Scientist: The target is a BC1872 family protein from Paenibacillus.

Target sequence: MTREEILKLEGRLLDAAVAKHVMGWTDFTPIDPDYDFTVRANGRNSNYATSPDGKRTWFPVYHREISSAWEVLNKLIQLGMEINVGFYEKWDCAIDYRGTQYDEQAETAPEAICKASLLAVLGI

Starting nanobody sequence: EVQLVESGGGVVQPGGSLRLSCVASRITLGSNSMAWYRQTPGNQRDWLATILSGGIEFYADSVKGRFTVSRDNAKNTVYLQMNSLRPEDTALYYCRDLKRGYWGQGTLVTVSS

Co-folded model of the target and the binder:
């Protein structure tokens, strides 16, 4: 598992990684990269999991919805991380945690937040 | 033409193990996110496991603890290690490239005494 490989994650695949490793979601159904919220005729929804509160539902669209990305920031704060989100030609999320800095840039703020948070939690 | 080719299927007794391989031709899988599915006659394909770029793994409840997905980027190959096999694991097993939606042709696994 390398930083470069993690940074290639996009879309709902990035959301699934954030849901699992940052936000504590469990018991995932298949990850469907093409849709936010997939309902299947056989009743087996894609992009579904058990939230930290024990509810089964679709994990949030962390990479695109700013309100969902804000939940990620709040989780990082609860974990004791220091965070700076800024814009300098691209969005930047800089995380300081236990003397190590995790920085990432992206075209949108939710993407930068998701990628930086994942690197920080994984320690890479 | 891009092809995903599964191999490693065969006949095994209950409790046995098999390792399936999925190799791509004419594309580099790289760290593309990949998944394994299986299908029994008359049924839709069932999802088993997904491995994301970066190596993050997800499993269906039915195989969690028994099956392990992995990859070897140097060999352009994704694996499914299947342990503690049961008769209900008998199926045609497929790999899928989630970036482009490609499927392989399948490899047959038969679990019977």
């Amino acid at each position: 598992m390398t930083r470069e490989e993690i940074l290639k994650l996009e879309g709902r695949l990035l959301d699934a990684a954030v849901a699992k490793h940052v936000m504590g979601w469990t018991d995932f159904t298949p990850i469907d990269p093409d849709y936010d919220f997939t309902v299947r005729a056989n009743g087996r929804n894609s992009n579904y999991a058990t939230s930290p509160d024990g509810k089964r539902t679709w994990f949030p669209v962390y990479h695109r919805e700013i309100s969902s990305a804000w939940e990620v920031l709040n989780k990082l704060i609860q974990l004791g991380m220091e965070i700076n989100v800024g814009f300098y030609e691209k969005w930047d999320c800089a995380i300081d945690y236990r003397g190590t800095q995790y920085d990432e840039q992206a075209e949108t703020a939710p993407e930068a937040i998701c990628k930086a948070s994942l690197l920080a939690v994984l320690g890479i | 033409e891009v092809q995903l080719v599964e191999s490693g299927g065969g006949v095994v007794q209950p409790g046995g193990s098999l390792r399936l391989s999925c190799v791509a031709s004419r594309i580099t899988l790289g760290s593309n996110s990949m998944a394994w599915y299986r299908q029994t006659p008359g049924n839709q394909r069932d999802w088993l496991a997904t491995i994301l770029s970066g190596g993050i793994e997800f499993y269906a409840d039915s195989v969690k603890g028994r099956f392990t997905v992995s990859r070897d980027n140097a060999k352009n190959t994704v694996y499914l290690q299947m342990n503690s096999l049961r008769p209900e694991d008998t199926a045609l097993y497929y790999c899928r490239d989630l970036k482009r939606g490609y499927w392989g042709q399948g490899t047959l696994v038969t679990v019977s005494s």

Colleague: Every structure and change in binding here is computed, with nothing measured.

Scientist: Numbering sequentially along each chain, what comes of arginine in place of the binder's Ser31, which rests against the target's Glu5 from CDR1?

Colleague: A large predicted loss, with no reliable binding pose. Arginine might seem to suit Glu5, but the target's Lys8 is nearby and may repel it.

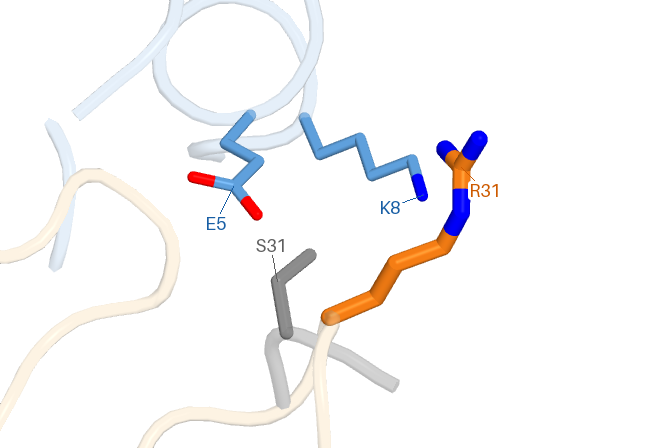
Arginine in place of Ser31, overlaid on the earlier pose near Glu5 and Lys8, with the old side chain gray, the new one orange and target residues blue. Only one of the repeated predictions is pictured each time, with dashes for its possible hydrogen bonds; a bond that most other predictions lack is treated as absent in the text.

Scientist: What about arginine in place of Ser33 in CDR1, with isoleucine in place of Gly54 in CDR2?

Colleague: Ser33 grazes the target's Leu9 and Leu13, and Gly54 its Met1, Glu5 and Ile6. Predicted affinity is far lower, and the pose is uncertain. Either larger residue could crowd the interface.

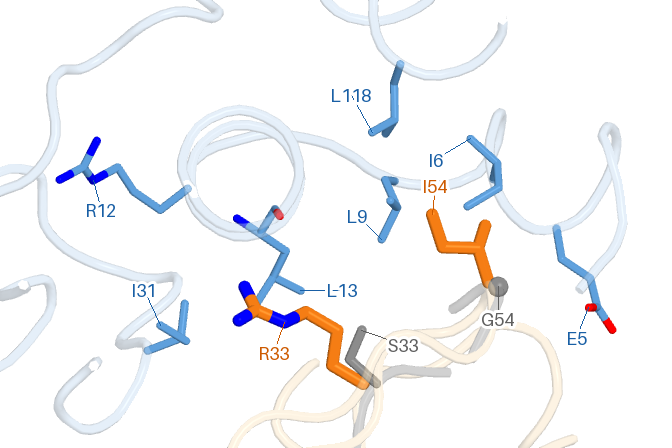
Arginine 33 and isoleucine 54 overlaid on the earlier pose, near target Glu5, Ile6, Leu9 and Leu13.

Scientist: And arginine in place of Ile56 with tryptophan in place of Phe58, both in CDR2?

Colleague: Ile56 lies against the target's Ile6, Ala17 and His21, and Phe58 against its Ala16, Lys20, Phe28 and Ile31. The predicted loss is large, leaving no dependable pose. Added charge or bulk could disrupt this largely nonpolar patch.

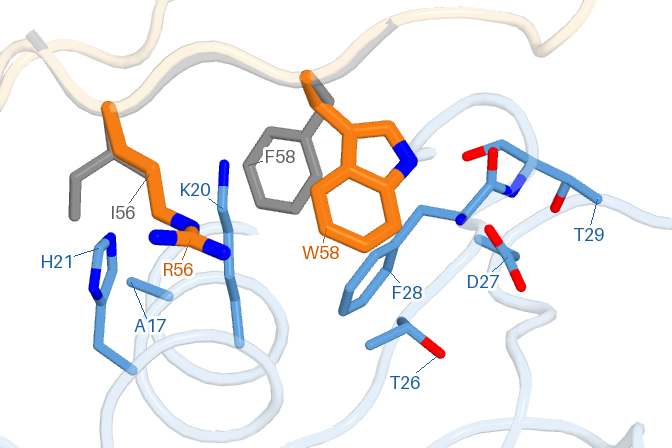
Arginine 56 and tryptophan 58 overlaid on the earlier pose, near target Ala17, Lys20, His21 and Phe28.

Scientist: Suppose we have arginine in place of Leu52 in CDR2 and tyrosine in place of Leu98 in CDR3?

Colleague: Leu52 nestles against the target's Leu9, Leu13 and Ala17, while Leu98 brushes its Leu13, Ile31 and Pro33. Predicted affinity is much lower, with no convincing pose. Burying a charge among leucines is probably costly, though tyrosine may contribute.

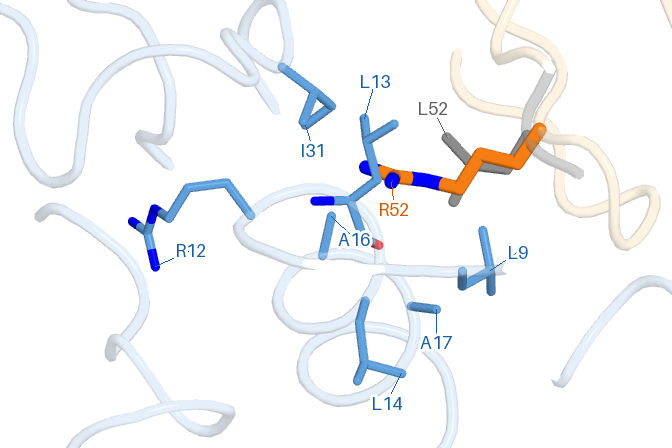
Arginine in place of Leu52, overlaid on the earlier pose near target Leu9, Leu13 and Ala17.

Scientist: How about tyrosine in place of Ile56 and valine in place of Leu98?

Colleague: Those residues meet the target around Ala17 and Pro33, respectively. This brings a large predicted loss and an unresolved pose. The space at 56 may be too tight for a ring, but valine's effect can't be separated.

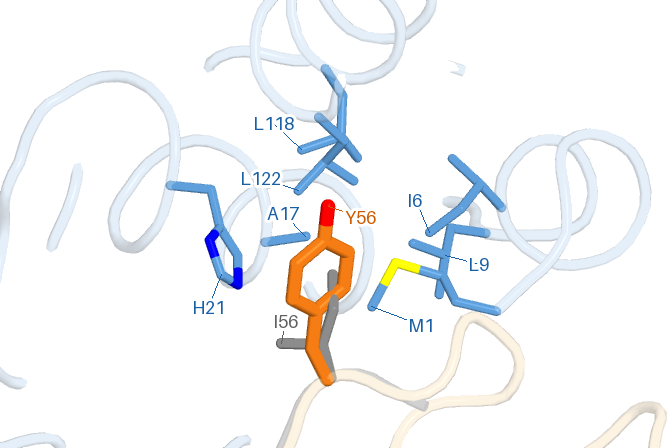
Tyrosine in place of Ile56, overlaid on the earlier pose near target Ile6, Ala17 and His21.

Scientist: What of leucine in place of Ser53 in CDR2, with lysine in place of Gly101 in CDR3?

Colleague: Ser53 hydrogen-bonds to the backbone of the target's Glu5 and touches its Leu9; Gly101 has no lasting contact. Predicted affinity is higher, making this the best design so far. Leu53 lies against the target's Lys8 and Leu9, and Lys101 forms a salt bridge with its Asp34. Either the nonpolar packing or the charge pairing could be responsible.

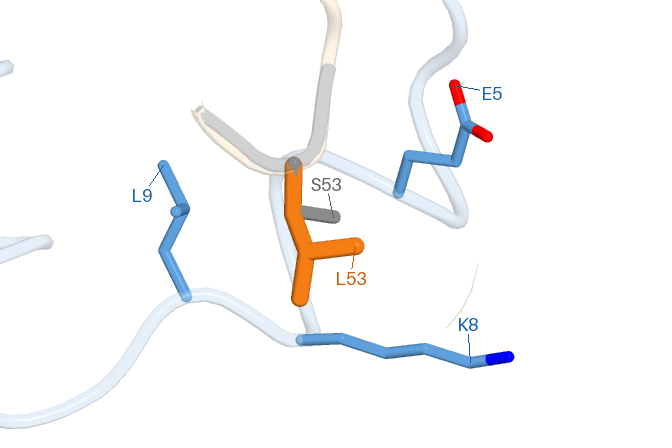
Leucine in place of Ser53, beside target Glu5, Lys8 and Leu9.

Scientist: Building on that, isoleucine in place of Leu53 and aspartate in place of Gly54?

Colleague: Leu53 covers the target's Lys8 and Leu9, and Gly54 skims its Met1, Thr2, Glu5 and Ile6. The variant shows a large predicted loss and no trustworthy pose. Aspartate may lack room or be repelled by Glu5, though isoleucine could also fit poorly.

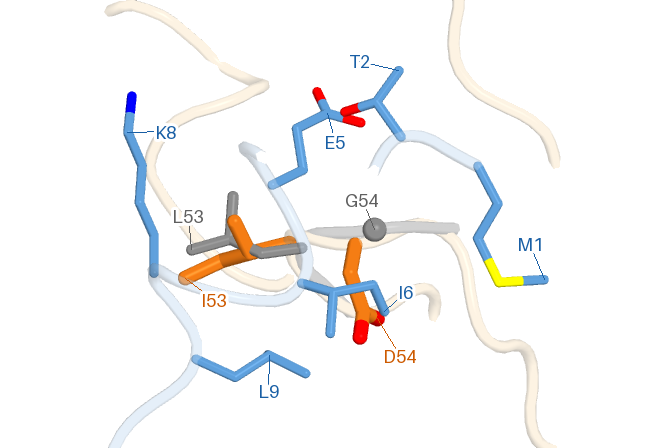
Isoleucine 53 and aspartate 54 overlaid on the earlier pose, near target Glu5, Ile6, Lys8 and Leu9.

Scientist: What about tyrosine in place of Asn32 in CDR1 and glycine in place of Lys101?

Colleague: Asn32 makes no stable contact, while Lys101 pairs with the target's Asp34. Predicted affinity is about the same, so neither is kept. Tyr32 finds no partner, the salt bridge goes, and Leu53 gains contact with the target's Glu5. The bridge may be worth little, or its removal may be offset.

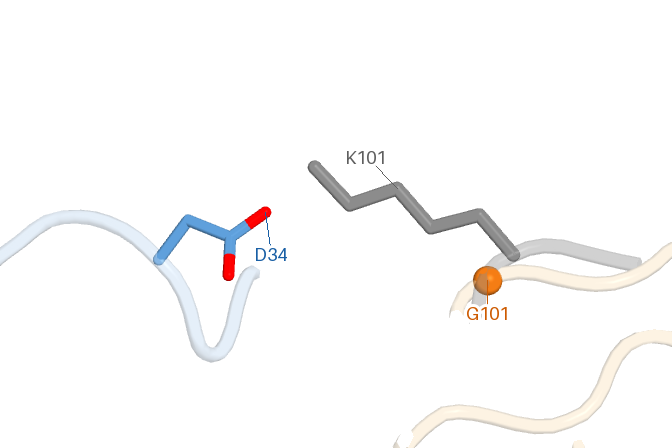
Glycine in place of Lys101, beside target Asp34.

Scientist: And serine in place of Gly30, where CDR1 just reaches the target's Glu5?

Colleague: Predicted affinity is essentially unchanged, and Gly30 stays. Serine touches Glu5 just as faintly, apparently adding nothing.

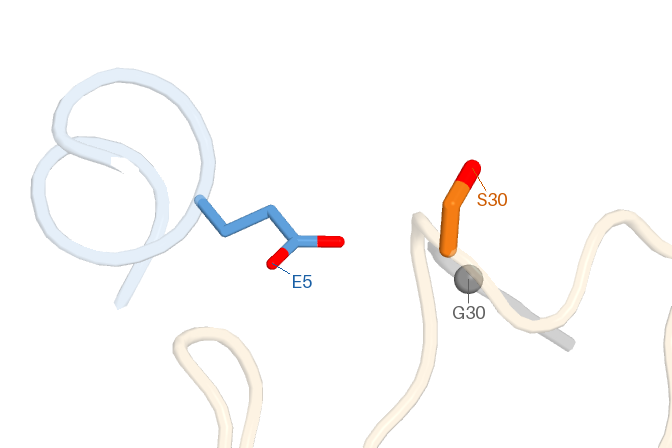
Serine in place of Gly30, beside target Glu5.

Scientist: What if serine in place of Gly30 comes with aspartate in place of Thr28, a CDR1 residue with no regular target contact?

Colleague: That yields a predicted gain, and both are carried forward. Ser30's backbone and Ser31 now hydrogen-bond to the target's Lys8, while Leu53 and the Gly54 backbone engage its Glu5. Since serine alone was neutral, aspartate seems to make the difference, at least alongside it. Asp28 has no steady contact itself, so it may act through loop shape or distant attraction to Lys8.

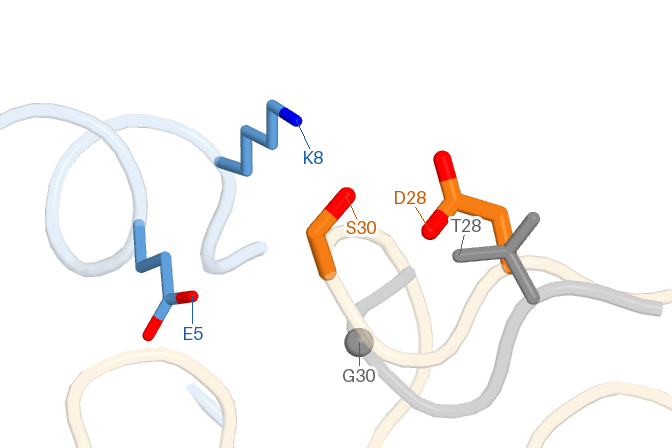
Aspartate 28 and serine 30, shown with target Glu5 and Lys8.

Scientist: On that design, what does arginine in place of Ser33 do by itself?

Colleague: Ser33 still lightly touches the target's Leu9 and Leu13. Predicted affinity is far lower, without a credible pose. Arginine alone is therefore enough to do harm, probably because it is long and charged in a tight, nonpolar spot.

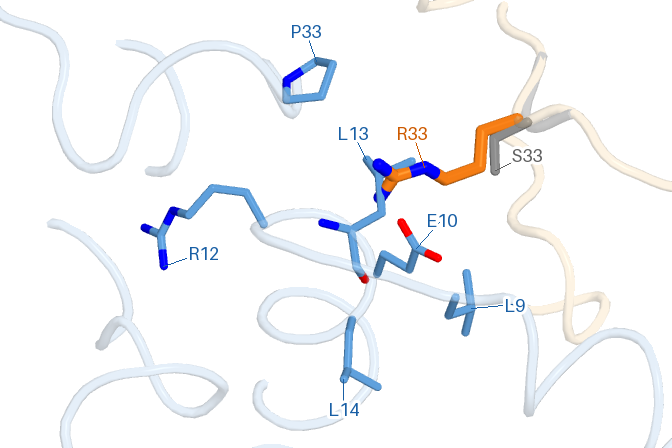
Arginine in place of Ser33, overlaid on the earlier pose near target Leu9, Arg12 and Leu13.

Scientist: And aspartate in place of Ser31, which hydrogen-bonds to the target's Lys8?

Colleague: A predicted gain, and the variant becomes the best design so far. Asp31 forms a salt bridge with Lys8, although Leu53 and Gly54 lose their contacts with the target's Glu5. Together with the arginine result, this suggests that position 31 responds mainly to Lys8's positive charge.

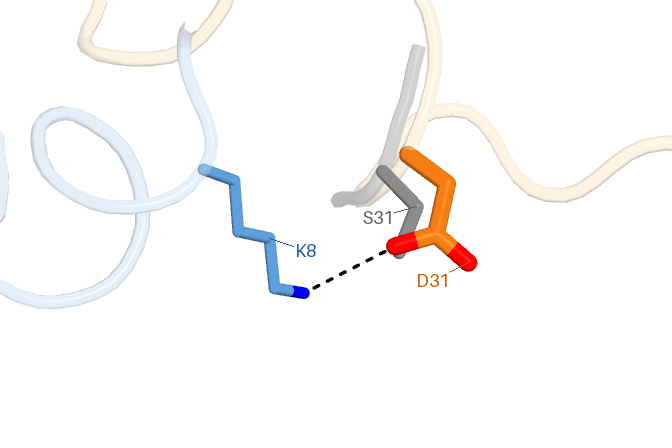
Aspartate in place of Ser31, beside target Lys8.

Scientist: How does lysine in place of Asn32 fare with glycine in place of Lys101?

Colleague: Asn32 still has no partner, and Lys101 now bridges to the target's Asp32 and Asp34. Predicted affinity is lower, so both are dropped. Lys32 makes no lasting contact, those bridges vanish, and Ser30 and Asp31 let go of the target's Lys8. The new positive charge may unsettle CDR1, though removing Lys101 could also matter.

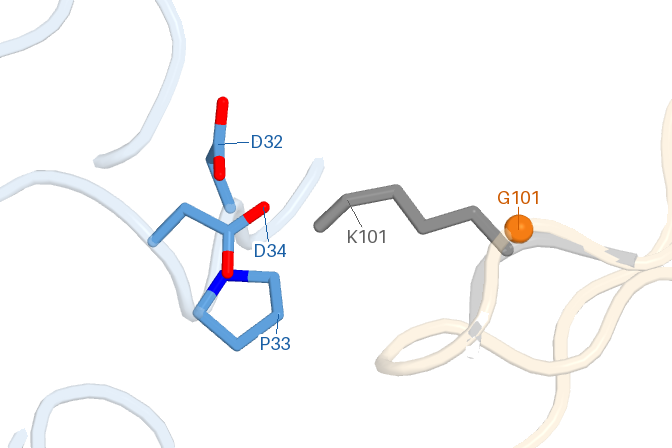
Glycine in place of Lys101, near target Asp32, Pro33 and Asp34.

Scientist: What about valine in place of Leu53 and lysine in place of Arg100 in CDR3?

Colleague: Leu53 sits on the target's Lys8 and Leu9, whereas Arg100 has no steady contact. Predicted affinity is higher, and both are kept. Valine preserves that packing, Lys100 stays unengaged, and Leu98 settles against the target's Pro33. A subtle shift in fit may help, but the contacts don't show which substitution causes it.

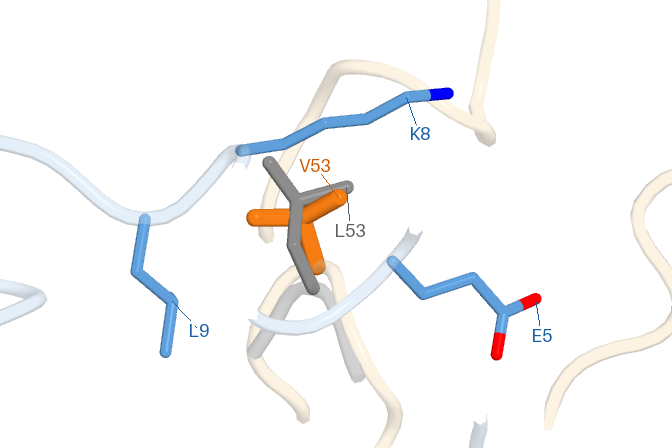
Valine in place of Leu53, beside target Glu5, Lys8 and Leu9.

Scientist: And glycine in place of Glu57 with leucine in place of Phe58, in CDR2?

Colleague: Glu57's backbone hydrogen-bonds to the target's Lys20, and Phe58 fits among its Ala16, Lys20, Phe28 and Ile31. There is a large predicted loss, and no clear pose emerges. Leucine may underfill the ring's site, and glycine may loosen the backbone.

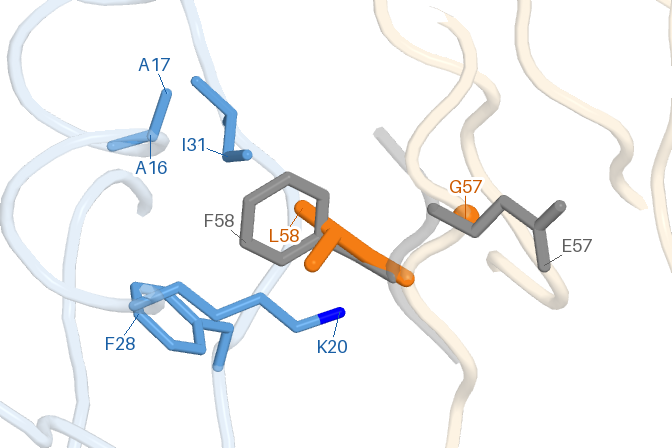
Glycine 57 and leucine 58 overlaid on the earlier pose, near target Ala16, Lys20, Phe28 and Ile31.

Scientist: Suppose we have leucine in place of Val53 and glycine in place of Lys101?

Colleague: Val53 contacts the target's Lys8 and Leu9, and Lys101 its Asp32 and Asp34. Predicted affinity holds about level, so Val53 and Lys101 remain. The salt bridges and Leu98's contact with the target's Pro33 disappear, while Leu53 and the Gly54 backbone regain its Glu5. These changes may cancel out.

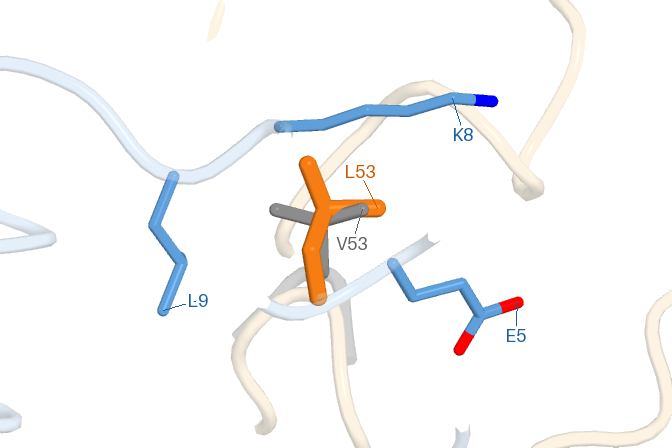
Leucine in place of Val53, beside target Glu5, Lys8 and Leu9.

Scientist: What of phenylalanine in place of Val53 and threonine in place of Ile56?

Colleague: Val53 rests on the target's Lys8 and Leu9, and Ile56 on its Met1, Ile6, Ala17 and His21. Predicted affinity is much lower, with the pose in doubt. The ring may be too bulky at 53, or threonine too small and polar at 56.

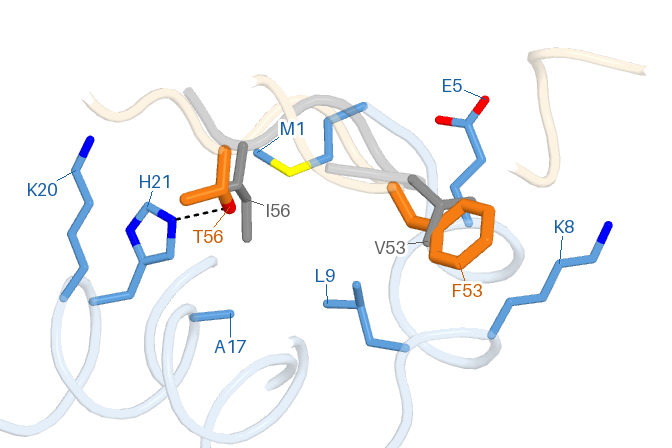
Phenylalanine 53 and threonine 56, near target Met1, Lys8, Leu9, Ala17 and His21.

Scientist: And tryptophan in place of Phe58 with arginine in place of Lys101?

Colleague: Phe58 occupies its site by the target's Phe28, and Lys101 pairs with its Asp32 and Asp34. The result is a large predicted loss with no reliable pose. Arginine keeps the charge, so oversized tryptophan is the likelier cause, though it never appears alone.

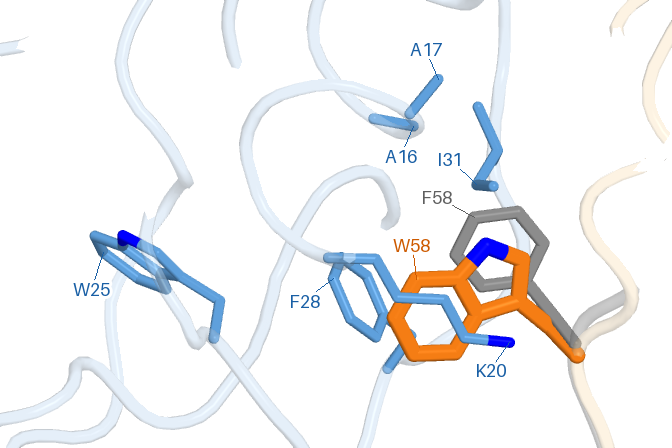
Tryptophan in place of Phe58, overlaid on the earlier pose near target Ala16, Lys20, Phe28 and Ile31.

Scientist: Which design is best overall?

Colleague: The one carrying Asp28, Ser30, Asp31, Val53, Lys100 and Lys101. Its predicted affinity is far higher than the starting design's, and its interface is modelled with confidence.

Final sequence: EVQLVESGGGVVQPGGSLRLSCVASRIDLSDNSMAWYRQTPGNQRDWLATILVGGIEFYADSVKGRFTVSRDNAKNTVYLQMNSLRPEDTALYYCRDLKKKYWGQGTLVTVSS

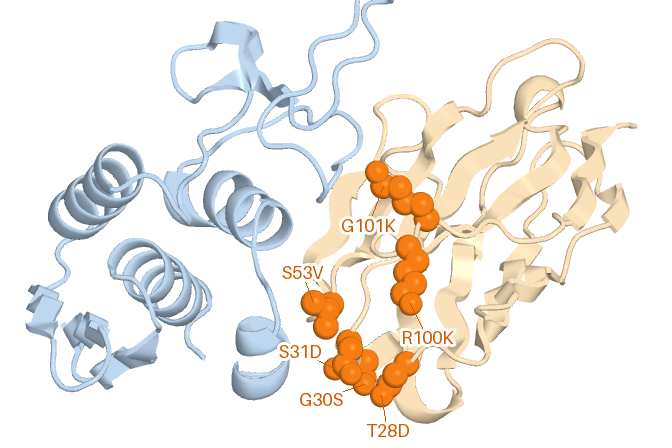
The final complex, with the target pale blue, the binder pale orange and side chains that differ from the start as orange spheres.

Scientist: So what does this target want from a binder?

Colleague: The predictions favor a closely fitting nonpolar CDR2: Leu52 on the target's Leu9, valine or leucine at 53 on its Lys8 and Leu9, Ile56 by its Ala17 and His21, and Phe58 by its Phe28 and Ile31. Glu57's backbone holds the target's Lys20, while framework Trp47 and CDR3's Leu98 lie against its Pro30 and Pro33, respectively.

Around that core, they favor an acidic CDR1, with Asp31 facing the target's Lys8 and Asp28 accompanying Ser30. Lys101 complements the target's Asp32 and Asp34, but appears dispensable in some settings.

They argue most directly against arginine at binder positions 31 and 33. Replacing Leu52, Gly54, Ile56 or Phe58 also looks risky, though that evidence comes only from paired substitutions.